The target is an SH3 domain-containing protein from Hyphomicrobiales, and the sequence here may be just one domain of it. The site is an exposed strand edge, flanked by loops and an acidic patch.

Target sequence: MAILLGSLFGSASGSEHVERSGLPIPRFASVKSTPANVRAGPGIGYPLRWTFVRRHLPVEILAEYENWRRIRDADGEEGWMLGALLSGRRTALVAPWSAAKPVRLRSRSKPNSAVNAVVEPRVLVMVDTCVGVWCYVRAETSAGYVRQTRLWGVYPDEKF

Starting minibinder, 64 residues: MTFEYDEKTRIALVRVPISPIKLRVIWLGKNVTLEEGRELLEKALPKVRKKYGEGLEVSEVVKN

The two are predicted to dock like this:
Amino acid sequence: MAILLGSLFGSASGSEHVERSGLPIPRFASVKSTPANVRAGPGIGYPLRWTFVRRHLPVEILAEYENWRRIRDADGEEGWMLGALLSGRRTALVAPWSAAKPVRLRSRSKPNSAVNAVVEPRVLVMVDTCVGVWCYVRAETSAGYVRQTRLWGVYPDEKF
Amino acid sequence: MTFEYDEKTRIALVRVPISPIKLRVIWLGKNVTLEEGRELLEKALPKVRKKYGEGLEVSEVVKN
């Protein structure tokens, strides 16, 4: 930010420019563009740690510094990415923890409703909405309701 | 896996596929020549293969 940008004074200056987003921390976001480098620190001079090679992967944003975001992935690994490589689009991984079983996508937000599809662990889904303990998600060829506790990419009791 | 050397930055590193969605980056050295980078790769390979897979083949990319 210009004169006051480094201090972040005032209401309007540079909120969207390469600076802080003004959005909640922590929050989930997703990988917008690949390959997406993840670094040890908030700058291109910091060593690379890994590279995402799939779009729409969910990450949790834990901190911001200028146009950089500190993120955590589903494996619990942390690093820094350019904010421009991230989107606010909500996605999740189905049950990415070890020993997970396939998960049912249901026709309604009810435990005994018809099964639309069965999805393998670590499948990437778009998350349209979450209310109560259910989220409506879309995979490549199927969609349905799933318990939010089966997803990595949403917070407990999150509503959107 | 890919050994990568960038002539402008003089950084040598390897990118190791650790899953279908993620490449691990292992920093070998900075301010090195390509030959020094290759030597660092040779020293690191046994450990990398032990950790990520004994059958990993290496290709080389020299940028710029």

All structures and binding outcomes here are computed, and none has been measured.

Binder residues Ile21, Leu23 and Val25, in and just before the third strand, form backbone hydrogen bonds with target Val53, Thr51 and Arg49, respectively. Each design is made from, and compared with, the best design so far, called the parent.

## Design 1: V25R

What happens when V25R puts arginine in the binder's third strand?

Prediction: Predicted binding is greatly reduced. Val25 rests against target Leu48, Arg49 and Trp50 while pairing with the Arg49 backbone. With arginine, no reliable bound arrangement emerges. A long, positive side chain probably suits neither the nonpolar surface nor the nearby target arginine.

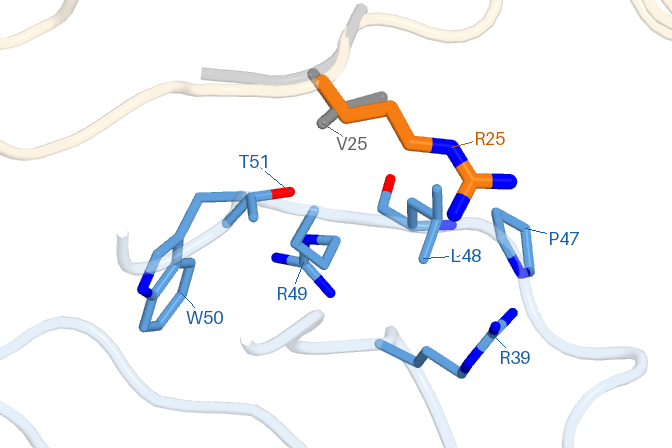
V25R overlaid on the parent's pose near target Leu48, Arg49 and Trp50, with the old side chain gray, the new one orange and target residues blue. Throughout, dashed lines are the polar contacts of just the one model drawn; the description keeps to bonds found in a majority of the models.

## Design 2: R15K and R24Q

How does the binder fare with R15K in its second strand and R24Q in its third?

Prediction: The pair sharply reduces predicted binding. In the parent, Arg15 hydrogen-bonds to target Thr51 and Arg24 forms a salt bridge with target Glu77. The variant cannot be placed with confidence, and either substitution could be responsible.

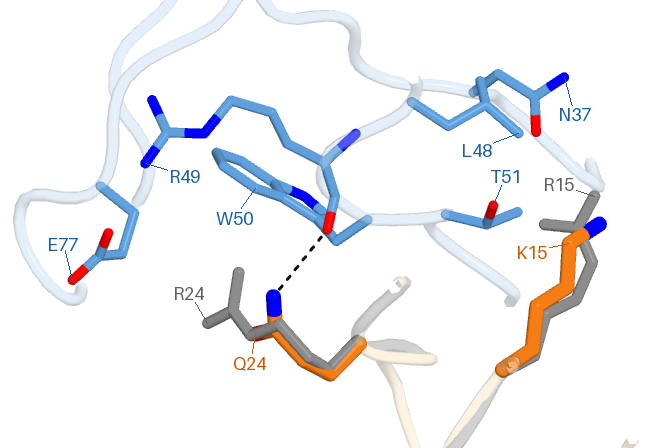
R15K and R24Q, with target Trp50, Thr51 and Glu77.

## Design 3: L23M and R24K

What do the conservative third-strand substitutions L23M and R24K do together?

Prediction: Predicted binding is reduced. Met23 keeps the backbone bond to target Thr51 but loses leucine's contact with target Val53. Lys24 gives up the bridge to target Glu77 and lies near the like charge of target Arg49, while binder Lys22 also loses its Glu77 bridge. The substitutions' effects cannot be separated.

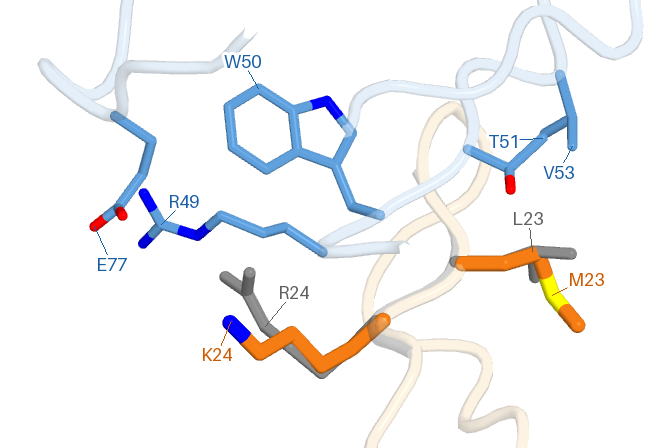
L23M and R24K beside target Arg49, Val53 and Glu77.

## Design 4: L23T

Does L23T, which brings a smaller, polar residue into the strand, make a difference?

Prediction: Predicted binding is essentially unchanged, and the parent stays. Thr23 retains the backbone bond to target Thr51 without leucine's packing against target Val53. Threonine's branched side chain favors strands, which may offset the lost contact.

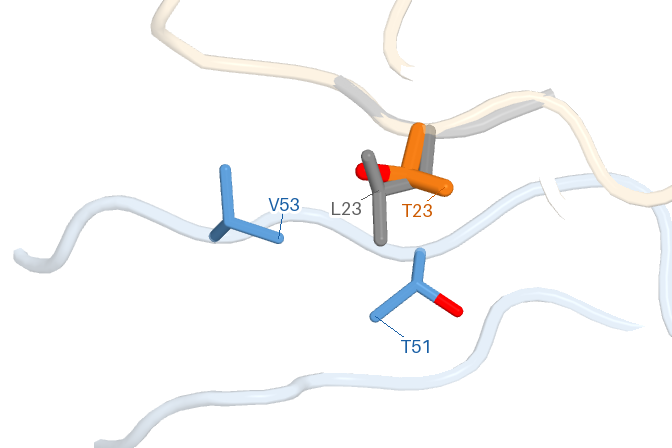
L23T with target Thr51 and Val53.

## Design 5: K22N

What follows when K22N replaces a third-strand lysine with neutral asparagine?

Prediction: Predicted binding is strongly reduced. Lys22 lies against target Trp50 and forms salt bridges with target Asp73, Asp75 and Glu77. Asparagine has neither the reach nor the charge, which likely explains why no convincing complex is found.

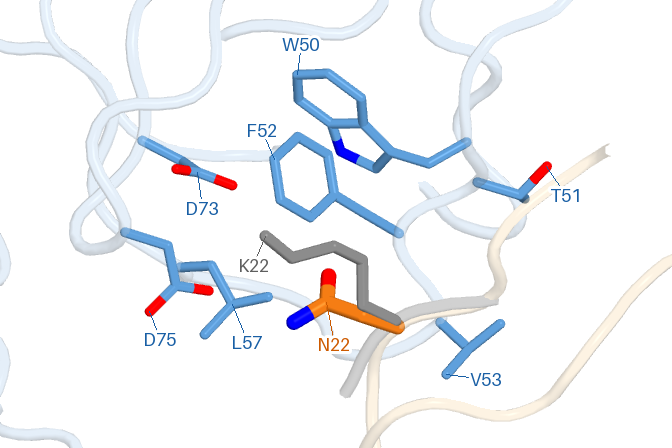
K22N overlaid on the parent's pose near target Trp50, Asp73 and Asp75.

## Design 6: K22A

How does a small, nonpolar residue, K22A, serve at this position?

Prediction: Here too, predicted binding is greatly reduced, and the binder's placement is uncertain. A methyl group cannot reproduce lysine's reach across target Trp50 to the acidic patch. Together with K22N, this suggests that losing lysine is the problem.

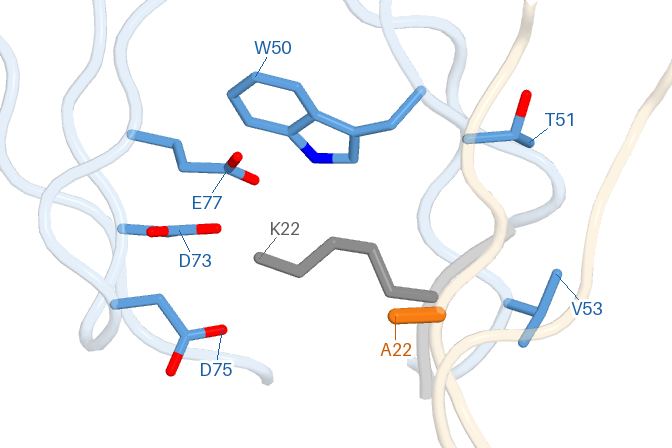
K22A overlaid on the parent's pose near target Trp50, Asp73, Asp75 and Glu77.

## Design 7: R24M

What is the effect of R24M, which puts a long, uncharged side chain in the strand?

Prediction: It reduces predicted binding by a wide margin. Methionine cannot form the salt bridge that Arg24 makes with target Glu77, and the variant has no dependable docking position. This lone substitution points to arginine's charged tip as important.

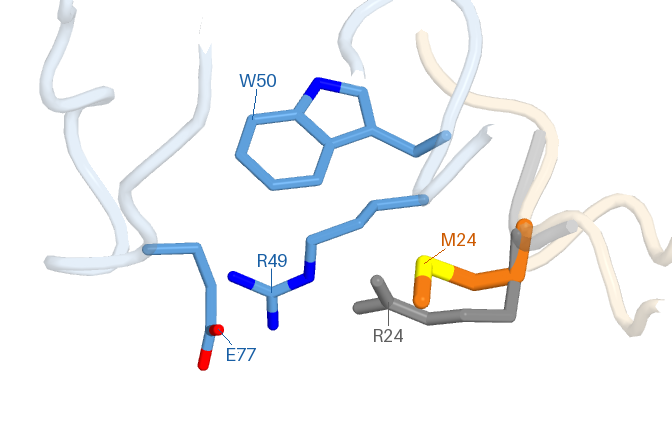
R24M with target Arg49, Trp50 and Glu77.

## Design 8: I21A

What does I21A do in the loop leading into the third strand?

Prediction: Predicted binding is improved, and this design becomes the parent. Ile21 contacts target Arg54 and Leu57. Ala21 loses the Arg54 contact but keeps Leu57 and the backbone bond to target Val53. The contacts alone do not explain the gain, though a smaller residue may let the loop settle more easily.

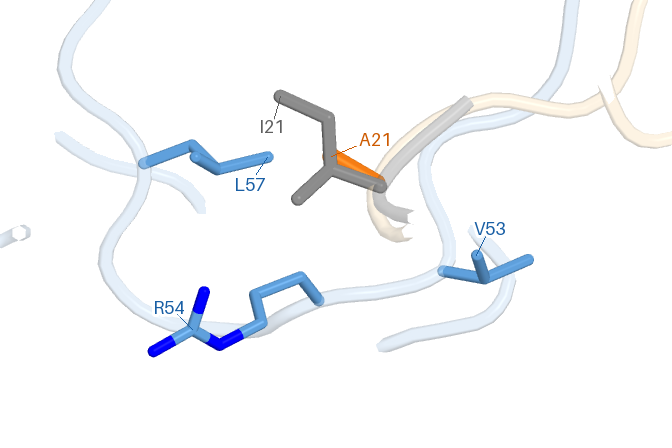
I21A beside target Val53, Arg54 and Leu57.

## Design 9: W27E

Farther along the strand, how does W27E, aromatic to acidic, affect the new parent?

Prediction: The substitution improves predicted binding and is carried forward. Trp27 packs against target Pro47, which Glu27 only grazes in this model. Lighter contact is no obvious reason for a gain; possibly a polar residue better suits a partly exposed position.

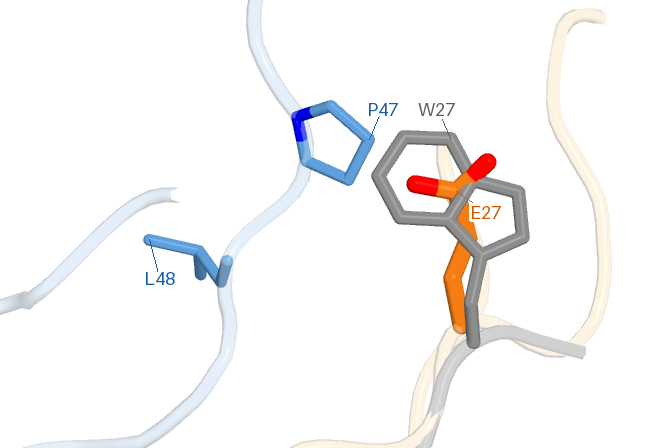
W27E with target Pro47 and Leu48.

## Design 10: R24W

What happens when R24W places a large aromatic ring in the strand?

Prediction: Predicted binding is reduced. In this parent, Arg24 hydrogen-bonds to the backbone of target Arg49 as well as bridging to target Glu77. Trp24 instead leans on target Trp50 and Glu77, and binder Lys22 loses its own Glu77 bridge. The added packing apparently does not repay the lost polar interactions.

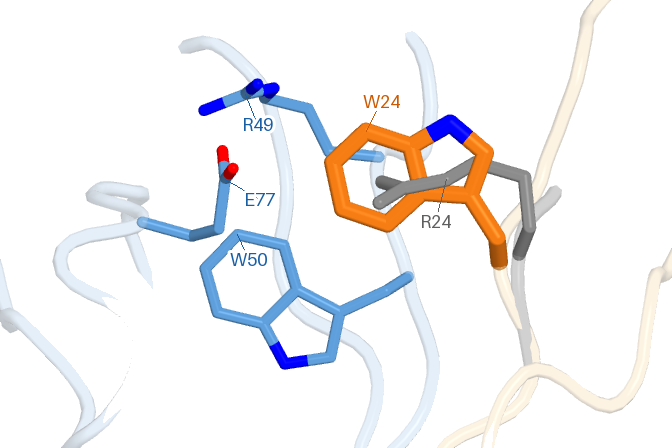
R24W near target Arg49, Trp50 and Glu77.

## Design 11: L23E and K30R

How do L23E and K30R, toward opposite ends of the third strand, act together?

Prediction: Predicted binding is improved, so both enter the parent. Glu23 preserves leucine's backbone bond to target Thr51 and its packing with target Val53. Whereas Lys30 only brushes target Gly45, Arg30 hydrogen-bonds to that residue's backbone. The new bond is a plausible contributor, but neither substitution is tested alone.

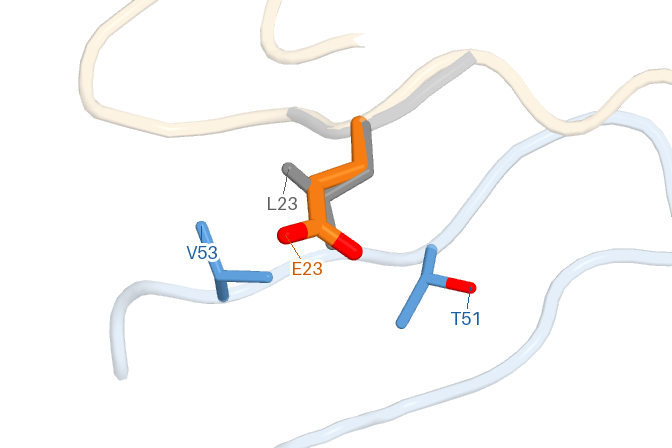
L23E with target Thr51 and Val53.

## Design 12: E23G

What results when E23G removes this strand side chain altogether?

Prediction: Glycine reduces predicted binding. The backbone bond to target Thr51 survives, but the contact with target Val53 disappears. Since threonine loses that contact at no clear cost, glycine's flexibility and poor fit to strands may also matter.

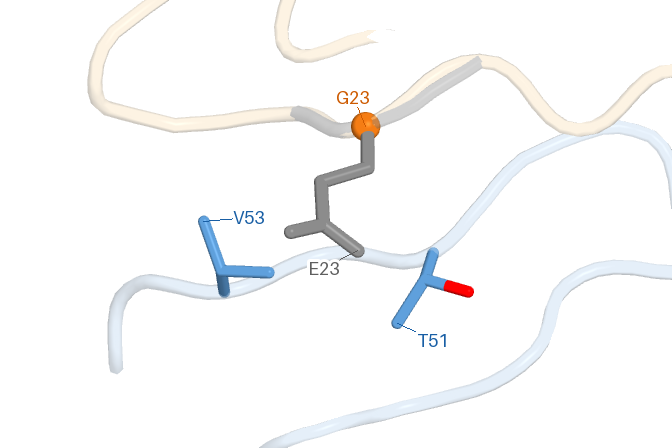
E23G beside target Thr51 and Val53.

## Design 13: K22F and E27R

How does the strand respond to an aromatic residue, K22F, combined with a charge reversal, E27R?

Prediction: Predicted binding is severely reduced. The parent's Lys22 lies against target Trp50 and Phe52 and bridges to the acidic patch, while its Glu27 now rests on target Pro47. The variant yields no trustworthy complex. Losing lysine could suffice, judging from K22N and K22A, so the effect of E27R is unknown.

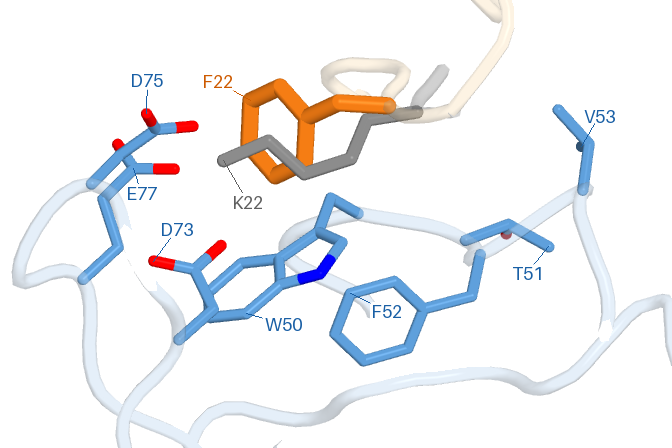
K22F overlaid on the parent's pose near target Trp50, Phe52, Asp73, Asp75 and Glu77.

## Design 14: E23A

What if E23A shortens the strand's glutamate to a methyl group?

Prediction: With alanine, predicted binding is reduced. Like glycine, it keeps the backbone bond to target Thr51 and loses the packing with target Val53. The position may need either enough length to reach Val53 or a strong strand preference like threonine's.

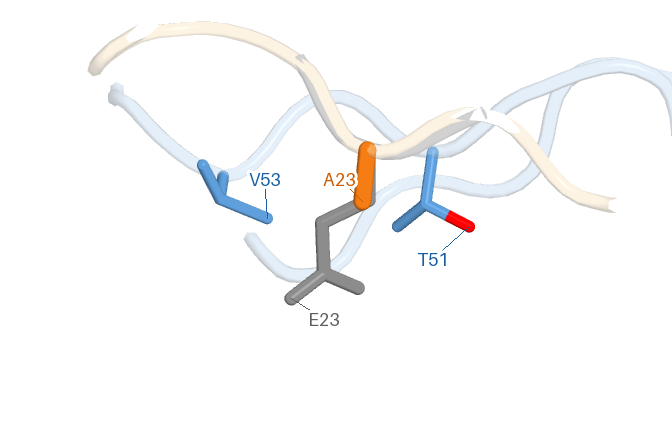
E23A near target Thr51 and Val53.

## Design 15: E23L and R24F

What comes of making neighboring strand residues hydrophobic with E23L and R24F?

Prediction: Predicted binding is greatly reduced. Leu23 maintains glutamate's contacts with target Thr51 and Val53. Phe24 merely skims target Arg49 and Trp50, without arginine's hydrogen bond or salt bridge, and binder Lys22 loses its bridge to target Glu77. The contacts make R24F the likelier cause, although E23L may contribute.

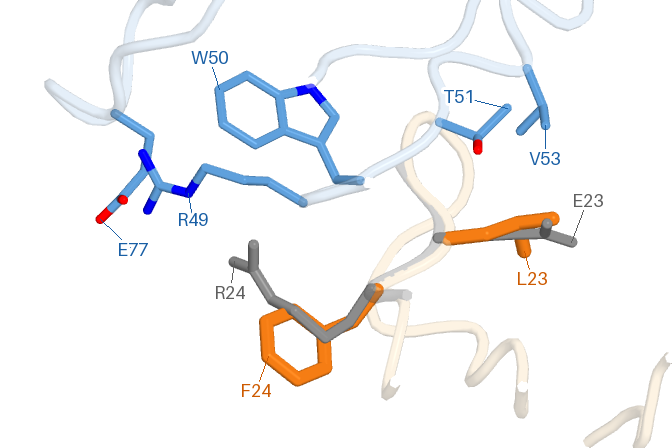
E23L and R24F with target Arg49, Trp50, Val53 and Glu77.

## Design 16: P20I and R30L

What do P20I in the loop and R30L in the third strand do?

Prediction: Together they strongly reduce predicted binding. Binder position 20 has only glancing contact with target Val53 and Arg54, as either proline or isoleucine. Leu30 loses arginine's bond to the backbone of target Gly45 and finds no lasting partner. That loss, a looser loop without proline, or both could account for the result.

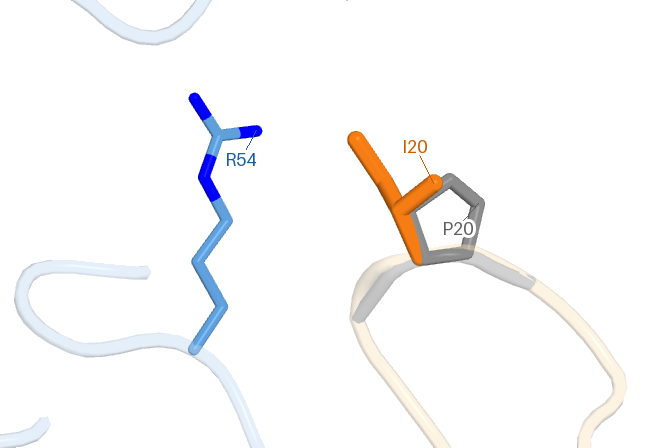
P20I beside target Arg54.

## What the predictions favor

The best design overall is Design 11, which carries I21A, L23E, W27E and K30R. Its predicted binding is greatly improved over the start, and its interface is modelled with confidence.

Final sequence: MTFEYDEKTRIALVRVPISPAKERVIELGRNVTLEEGRELLEKALPKVRKKYGEGLEVSEVVKN

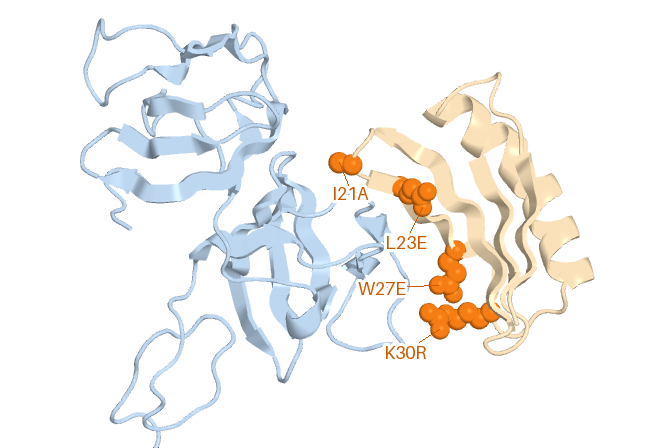
The final complex, with the target pale blue, the binder pale orange and side chains that differ from the start as orange spheres.

The predictions favor a binder strand that pairs with the target's edge, with positions 21, 23 and 25 bonding to the backbones of target Val53, Thr51 and Arg49. Between these, binder Lys22 reaches across target Trp50 and Phe52 to Asp73, Asp75 and Glu77, and binder Arg24 engages target Glu77 and the Arg49 backbone. Binder Val25 adds a compact nonpolar side chain against target Leu48 and Trp50.

Around this core, alanine is preferred to isoleucine at binder position 21, and glutamate to tryptophan at 27. Position 23 accommodates glutamate, leucine or threonine. Binder Arg15 and Arg30 supply hydrogen bonds to target Thr51 and Gly45, respectively, though their individual worth, like that of binder Pro20, is untested.

The predictions argue against glycine or alanine at binder position 23 and arginine at 25. Most consistently, they favor keeping binder Lys22 and Arg24, since every design that replaces either has reduced predicted binding.